# Mutations in a nanobody directed at a RelE/ParE family toxin

A largely helical surface that mixes acidic and amide side chains with nonpolar ones poses a chemical problem: a binder must cover the hydrocarbon while compensating for the water it strips from the polar groups. Here that surface belongs to a bacterial RelE/ParE family toxin from a type II toxin-antitoxin system, and the binder is a nanobody (VHH).

Target sequence: MNERTIKIVLSDDAKNFIKIQPLKAQQKIVYNIKKVEGGVMDKELFKKLDDTDIWELRTLFNGICYRLLSFWDNDEGALVIVTHGIIKKTQKTPSKEIAKAEAIRTEYFNDKKEQIWQK

Starting nanobody: EVQLVESGGGLVEAGGSLRLSCVASGLTDSIYRMAWFRQVPGQEREFVSHILRYVPGTYYADSVKGRFTISRDNAKNAMYLQMNELKPDDTAVYYCAARTKPGARPRSPSSYDFWGQGTQVTVSS

Modelled complex:
């Protein structure tokens, strides 16, 4: 058993993305999230996007490729923040979706720095 | 292009409560942070509170901590400010602001690129 567990926090956008999927797809996505939280580090489930700080939580269900874009907050131990979800229709994750996730990551860490900064 | 419309201002006795709303329209996916500022005539705009759009994160000015609560509903493109235990010193025009570009000074008005028209809050003693 991996003694370090991963905590995955879903944004409201990610939660809403999951909610609009068919029920069985929702169940598979949540099941895969829980496997990653339990320490299963399979590239088919959780993979870093090349040349970025963004990671994908990956679910294949009924021929549809679901992706949750995310990033690590290593300052909080093994914390993963999920920014939003997409249905991947091409071989590569669209660059605009990666840019969105990176902008959200930047604002997340900027906010943490602000709360630490003295006046 | 983003448009912001505030509502919920009014006249209230000291100790009372008001809830402000701000609804965003236009290219709202580009908004990464929203904030409330307030202004008394003859003074600069004062930071009140902010909330991150996509991830958890809220912050409050010391003068309002414990009395004001910021929240959001991204499905409605809305932000709210619940103002409790209002004091005469809270009297001001309250502005909704949105940030679509990263900035180094998030409490400064200059780091926000879209603004509402403002809603008057008046607290009588």
């Amino acid at each position: 058993m991996n003694e370090r567990t991963i905590k995955i926090v879903l944004s409201d956008d990610a939660k809403n993305f999951i909610k609009i999927q068919p029920l069985k797809a929702q169940q598979k996505i949540v099941y895969n999230i829980k496997k990653v939280e339990g320490g299963v580090m399979d590239k088919e489930l959780f993979k870093k996007l090349d040349d970025t700080d963004i990671w994908e939580l990956r679910t294949l269900f009924n021929g549809i490729c679901y992706r949750l874009l995310s990033f690590w907050d290593n300052d909080e131990g093994a914390l993963v923040i999920v920014t939003h979800g997409i249905i991947k229709k091409t071989q590569k994750t669209p660059s605009k979706e990666i840019a969105k996730a990176e902008a959200i990551r930047t604002e997340y860490f900027n906010d943490k720095k602000e709360q630490i900064w003295q006046k | 292009e983003v448009q912001l419309v505030e509502s919920g201002g009014g006249l209230v006795e000291a100790g009372g409560s008001l809830r402000l709303s701000c609804v965003a329209s236009g290219l709202t996916d580009s908004i990464y942070r929203m904030a409330w500022f307030r202004q008394v005539p003859g003074q600069e705009r004062e930071f009140v509170s902010h909330i991150l759009r996509y991830v958890p994160g809220t912050y409050y000015a010391d003068s309002v901590k414990g009395r004001f609560t910021i929240s959001r509903d991204n499905a409605k493109n809305a932000m709210y400010l619940q103002m409790n235990e209002l004091k005469p010193d809270d009297t001001a025009v309250y502005y909704c602001a949105a940030r679509t570009k990263p900035g180094a000074r998030p409490r400064s008005p200059s780091s926000y690129d879209f603004w509402g028209q403002g809603t008057q809050v008046t607290v009588s003693s």

All structures and mutational effects described here are inferred from computational prediction, not measured. Numbering is sequential along each chain and follows no antibody scheme. Residues belong to the binder unless identified as the target's. Each mutant is built on and compared with the running best, initially the starting nanobody, which has no reliable predicted placement on the target.

1. Ala104Gly/Pro106Phe is predicted to be neutral. Both CDR3 mutations should loosen the backbone, and one adds an aromatic ring, but the placement remains uncertain. The starting sequence is retained.

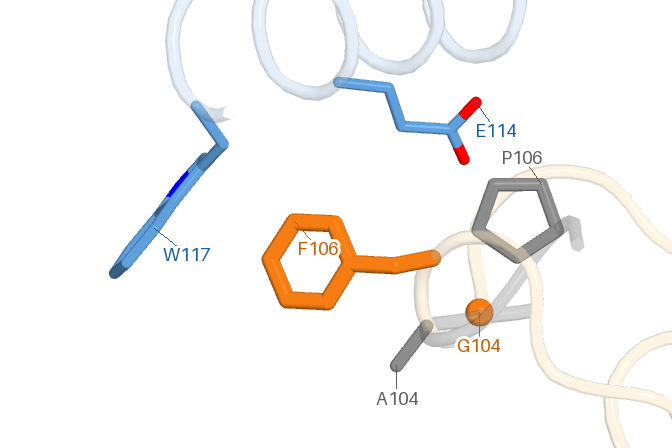
Ala104Gly and Pro106Phe near target Glu114 and Trp117, with old side chains gray, new ones orange and target residues blue. Here and below, any dashes link polar atoms that lie close in one sampled model; the discussion ignores those that don't recur across predictions.

2. With Pro102Thr/Arg105Ser, computed binding goes up. A defined complex emerges, in which CDR3 Thr102 lies against target Ala103, Thr106 and Glu107, while Ser105 has no consistent partner. Replacing proline may let the loop fit the helix, although removing the bulky arginine could also matter. This becomes the running best.

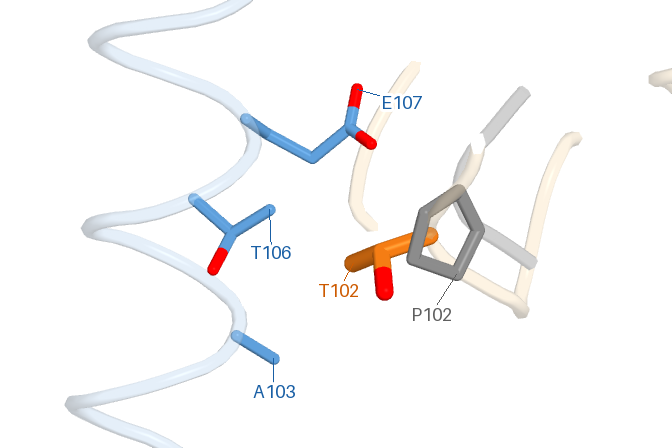
Pro102Thr beside target Ala103, Thr106 and Glu107.

3. Thr102Ala/Gly103Asn/Pro106Leu leaves computed binding about the same. Ala102 keeps only target Thr106, and Leu106 grazes target Glu114, where proline packs. In exchange, Asn103 makes a backbone hydrogen bond to target Asn110, and Tyr32 gains contact with target Glu107. Gains and losses may cancel, and the mutant is set aside.

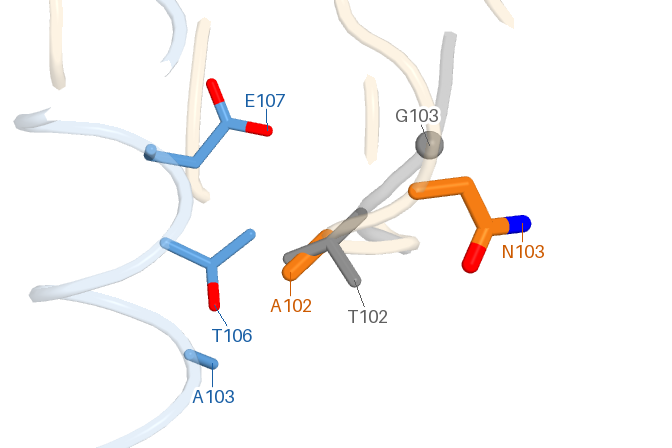
Thr102Ala and Gly103Asn with target Ala103, Thr106 and Glu107.

4. Leu52Arg/Tyr54His is predicted to be deleterious. In the running best, CDR2 Leu52 rests on target Glu107 and Asp111, and Tyr54 on target Asp13, Lys100 and Ile104. The mutant cannot be placed reliably and is dropped. Although arginine complements the acids in charge, the original packing may matter more.

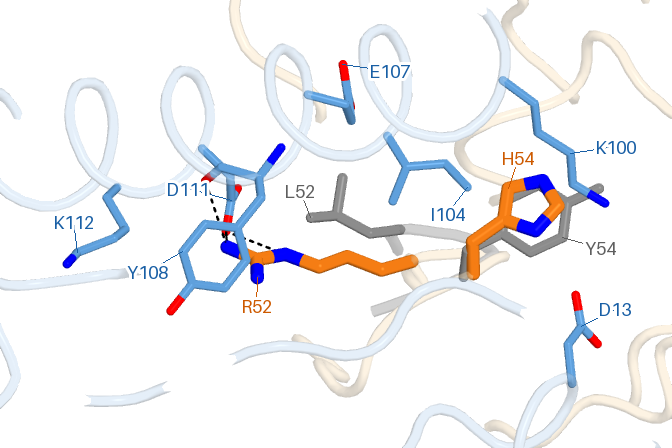
Leu52Arg and Tyr54His among target Asp13, Lys100, Ile104, Glu107 and Asp111.

5. Val55Leu/Pro106Phe is predicted to be beneficial. In CDR2, Leu55 keeps valine's contacts with target Ile81, Ile104 and Tyr108 and also reaches target Ser11 and Phe71. Phe106 only brushes target Glu114, so fuller coverage of the hydrophobic patch by the longer leucine is the likelier explanation, though it is not tested alone. Both mutations are kept.

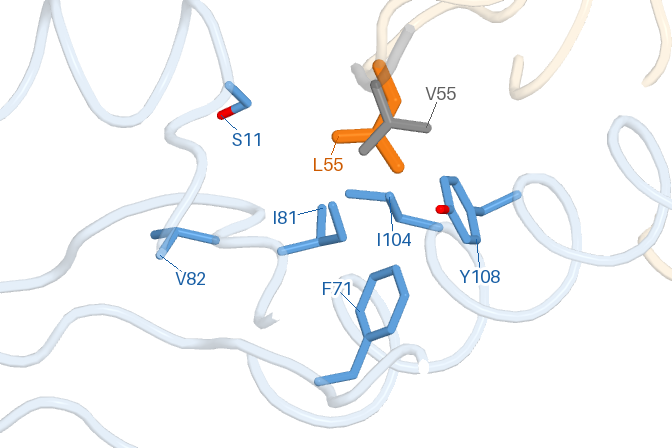
Val55Leu with target Ser11, Phe71, Ile81, Ile104 and Tyr108.

6. For Arg99Phe/Ser105Thr, computed binding goes down sharply. CDR3 Arg99 packs against target Glu107 and forms a salt bridge that phenylalanine cannot make, whereas Ser105 has no stable contact to lose. The missing charge pair plausibly explains why no convincing complex forms. Neither mutation is kept.

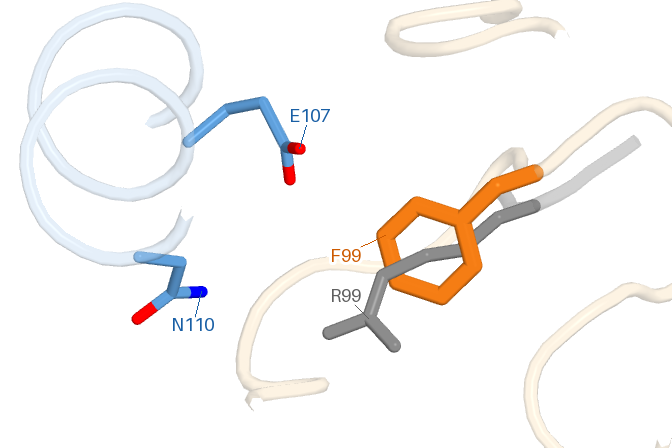
Arg99Phe near target Glu107 and Asn110.

7. Tyr59Phe/Arg107Gln raises computed binding and becomes the running best. Without its hydroxyl, CDR2 residue 59 gives up a hydrogen bond to target Gln118, but the ring now covers target Glu114 as well as Gln115 and Gln118. Binder residue 107 remains marginal to the interface. Ser105 gains contact with target Asn110, while Thr102 loses target Glu107. Broader ring packing may outweigh the hydrogen bond.

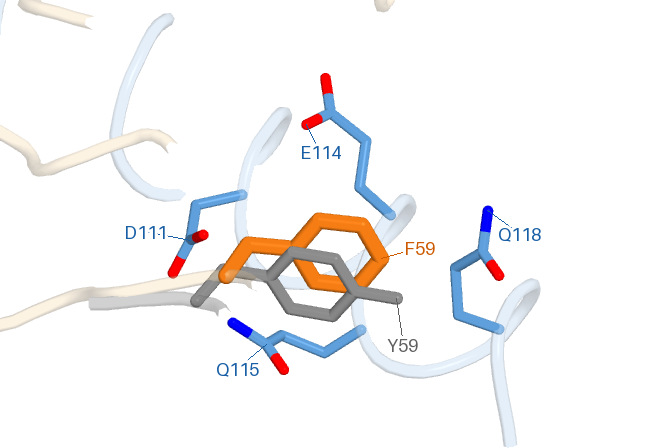
Tyr59Phe alongside target Glu114, Gln115 and Gln118.

8. Phe59Tyr/Thr102Pro is predicted to be strongly deleterious. These reversions alter the ring lying on target Glu114, Gln115 and Gln118 and the residue lying on target Ala103 and Thr106. As in the earlier designs with Pro102, placement is uncertain, suggesting that proline constrains CDR3 unfavorably. The running best stands.

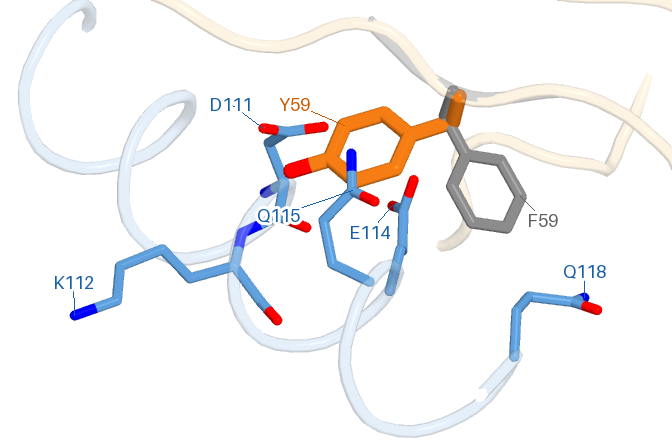
Phe59Tyr superposed on the earlier design's pose, with target Glu114, Gln115 and Gln118.

9. With Arg33Ala alone, computed binding goes up. CDR1 loses salt bridges to target Glu107 and Glu114, and alanine scarcely reaches the former. CDR3 contacts shift: Thr102 regains target Glu107, and Phe106 settles on target Glu107 and Asn110. Meanwhile Arg99 loses its packing on target Glu107, and Gly103 and Ser105 their contacts with target Asn110. Removing the long arginine may give CDR3 room for a better fit. Ala33 is carried forward.

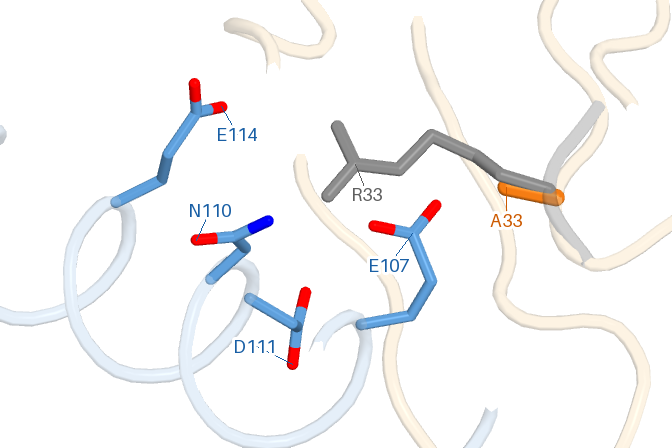
Arg33Ala with target Glu107, Asn110, Asp111 and Glu114.

10. Leu52Ile/Thr102Leu lowers computed binding greatly and is discarded. Leu52 normally meets target Glu107 and Asp111, and Thr102 target Ala103, Thr106 and Glu107, but the mutant has no dependable placement. Altered branching at 52 or added length at 102 could spoil the fit against the helix.

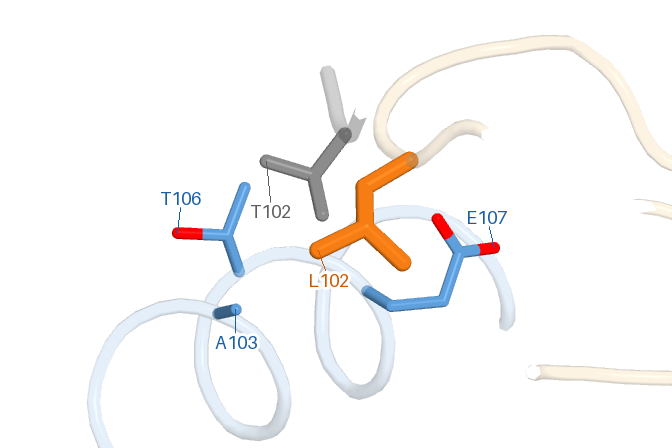
Thr102Leu beside target Ala103, Thr106 and Glu107.

11. Thr102Val/Ser108Asp/Ser111Gly is predicted to be beneficial, and all three CDR3 mutations are adopted. Valine resembles threonine in shape and likewise contacts target Ala103, Thr106 and Glu107, perhaps with a lower cost of shedding water. Binder residues 108 and 111 have no persistent target contact before or after, so contacts alone do not explain the gain.

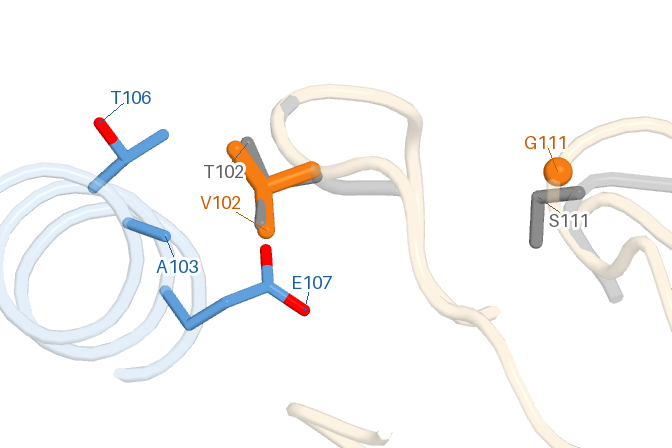
Thr102Val and Ser111Gly, shown with target Ala103, Thr106 and Glu107.

12. For Tyr32Phe/Phe106Ile, computed binding goes down. CDR1 Phe32 keeps target Ala103 and Ile104 and adds target Glu107, which Ile106 gives up. Gln107 gains packing on target Glu114, but hydrogen bonds from His50 to target Asp111 and from Ser105 to target Glu114 disappear. Repacking may disturb these polar contacts, and the mutant is not retained.

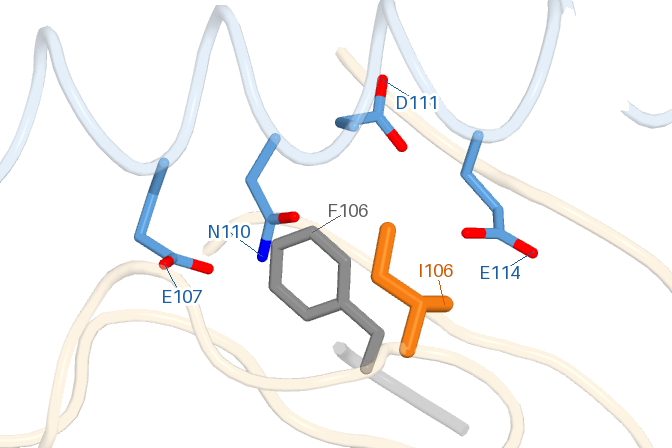
Phe106Ile among target Glu107, Asn110, Asp111 and Glu114.

13. Leu52Trp/Val102Ala is predicted to be highly deleterious and yields no well-defined complex. Tryptophan may be too large for leucine's place against target Glu107 and Asp111. Alanine offers less surface than valine, but its tolerance in mutant 3 points tentatively to position 52. The running best is unchanged.

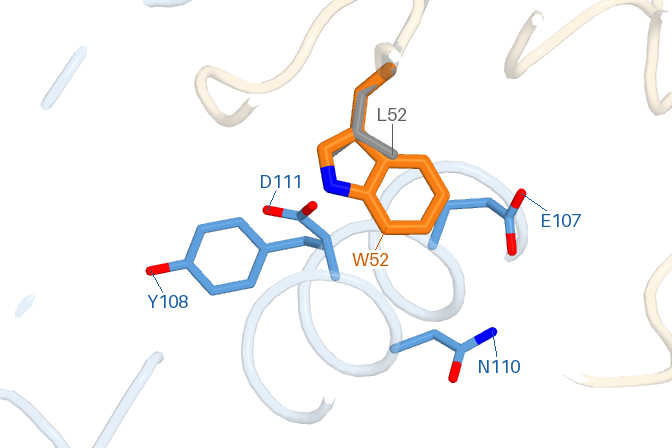
Leu52Trp superposed on the earlier design's pose, with target Glu107, Tyr108 and Asp111.

14. Tyr32Ser/Leu52Glu/Phe106Asn sends computed binding far down and is rejected. It removes the rings covering target Ala103 and Ile104 and target Glu107, Asn110, Asp111 and Glu114, and it introduces a carboxylate where leucine meets target acids. Lost packing, repulsion or both could explain why the placement becomes unreliable.

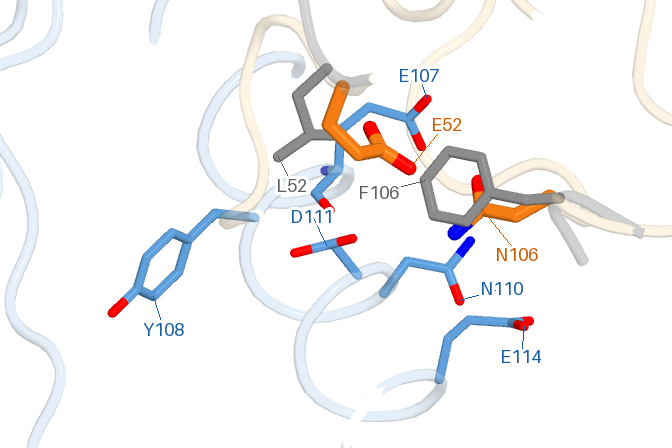
Leu52Glu and Phe106Asn with target Glu107, Asn110, Asp111 and Glu114.

15. Phe59Tyr/Val102Ile is predicted to be deleterious. Tyr59 recovers the hydrogen bond to target Gln118 but leaves target Glu114, reversing the exchange in mutant 7. Ile102 retains valine's partners with an extra carbon to accommodate. Either difference could be responsible, and neither mutation is kept.

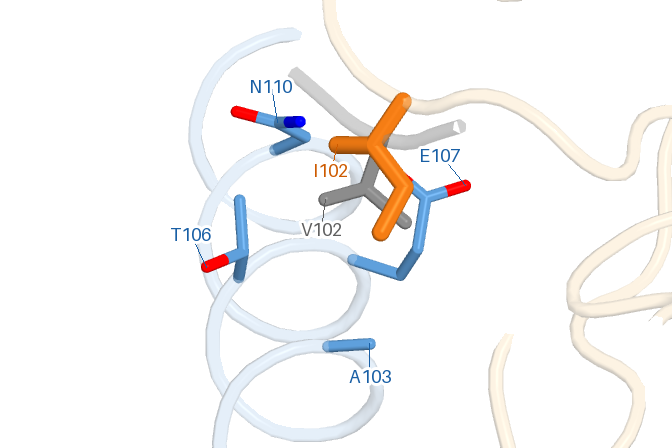
Val102Ile near target Ala103, Thr106, Glu107 and Asn110.

16. With Phe59Asn/Val102Leu/Ser105Asn, computed binding goes down steeply. Asn59 hydrogen-bonds to target Gln118 but supplies none of the ring's packing, and Asn105 loses serine's hydrogen bond to target Glu114. Leu102 keeps the same partners, while Gln107 gains a hydrogen bond to target Gln118. The new polar contacts apparently cannot offset the losses, and the mutant is dropped.

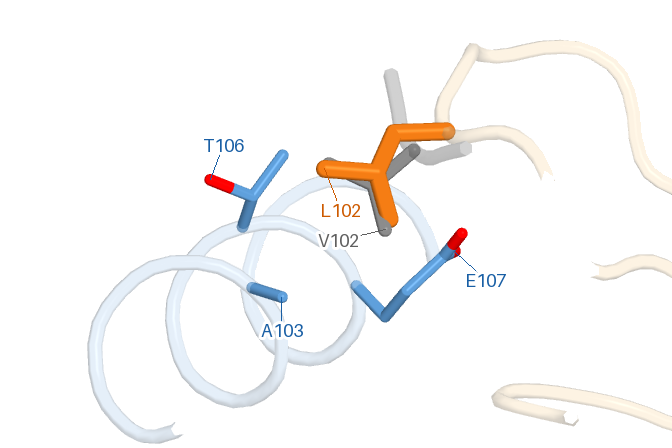
Val102Leu beside target Ala103, Thr106 and Glu107.

Mutant 11 is the best overall, with a confidently modelled interface and predicted binding far above that of the start. It carries Arg33Ala/Val55Leu/Tyr59Phe/Pro102Val/Arg105Ser/Pro106Phe/Arg107Gln/Ser108Asp/Ser111Gly.

Final sequence: EVQLVESGGGLVEAGGSLRLSCVASGLTDSIYAMAWFRQVPGQEREFVSHILRYLPGTFYADSVKGRFTISRDNAKNAMYLQMNELKPDDTAVYYCAARTKVGASFQDPSGYDFWGQGTQVTVSS

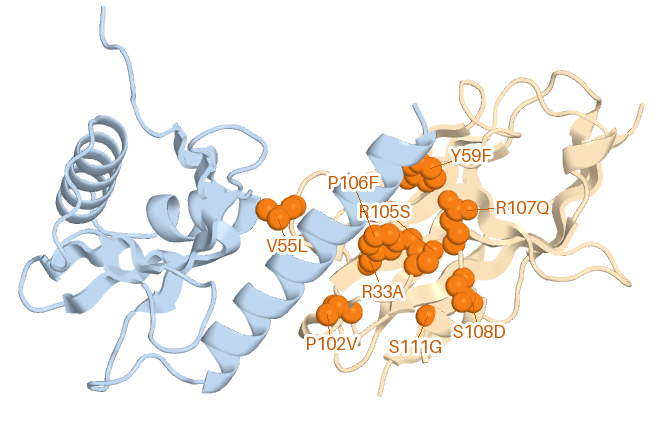
The final complex, with the target pale blue, the binder pale orange and side chains that differ from the start as orange spheres.

The predictions favor closely fitted nonpolar side chains, even against this target's acids. In CDR2 these are Leu52 on target Glu107 and Asp111, Leu55 in the patch around target Phe71, Ile81, Ile104 and Tyr108, and Phe59 across target Glu114, Gln115 and Gln118. In CDR3 they are a compact valine at 102 and an aromatic ring at 106, while Tyr32 and Tyr54 from the other loops meet target Ile104.

Polar contacts complete the modelled interface. Arg99 pairs with target Glu107, His50 hydrogen-bonds to target Asp111, and Ser105 and Gln107 do so to target Glu114. Backbone hydrogen bonds engage target Glu107, Asn110, Gln115 and Gln118.

The predictions disfavor mutants that replace Leu52 or Arg99, put proline or anything larger than valine at 102, or trade ring packing at 59 for a hydrogen bond. These preferences come from combined mutations and remain inferences. Only position 33 is tested alone, and there alanine is favored over a salt-bridging arginine, so an acidic site does not necessarily reward more positive charge.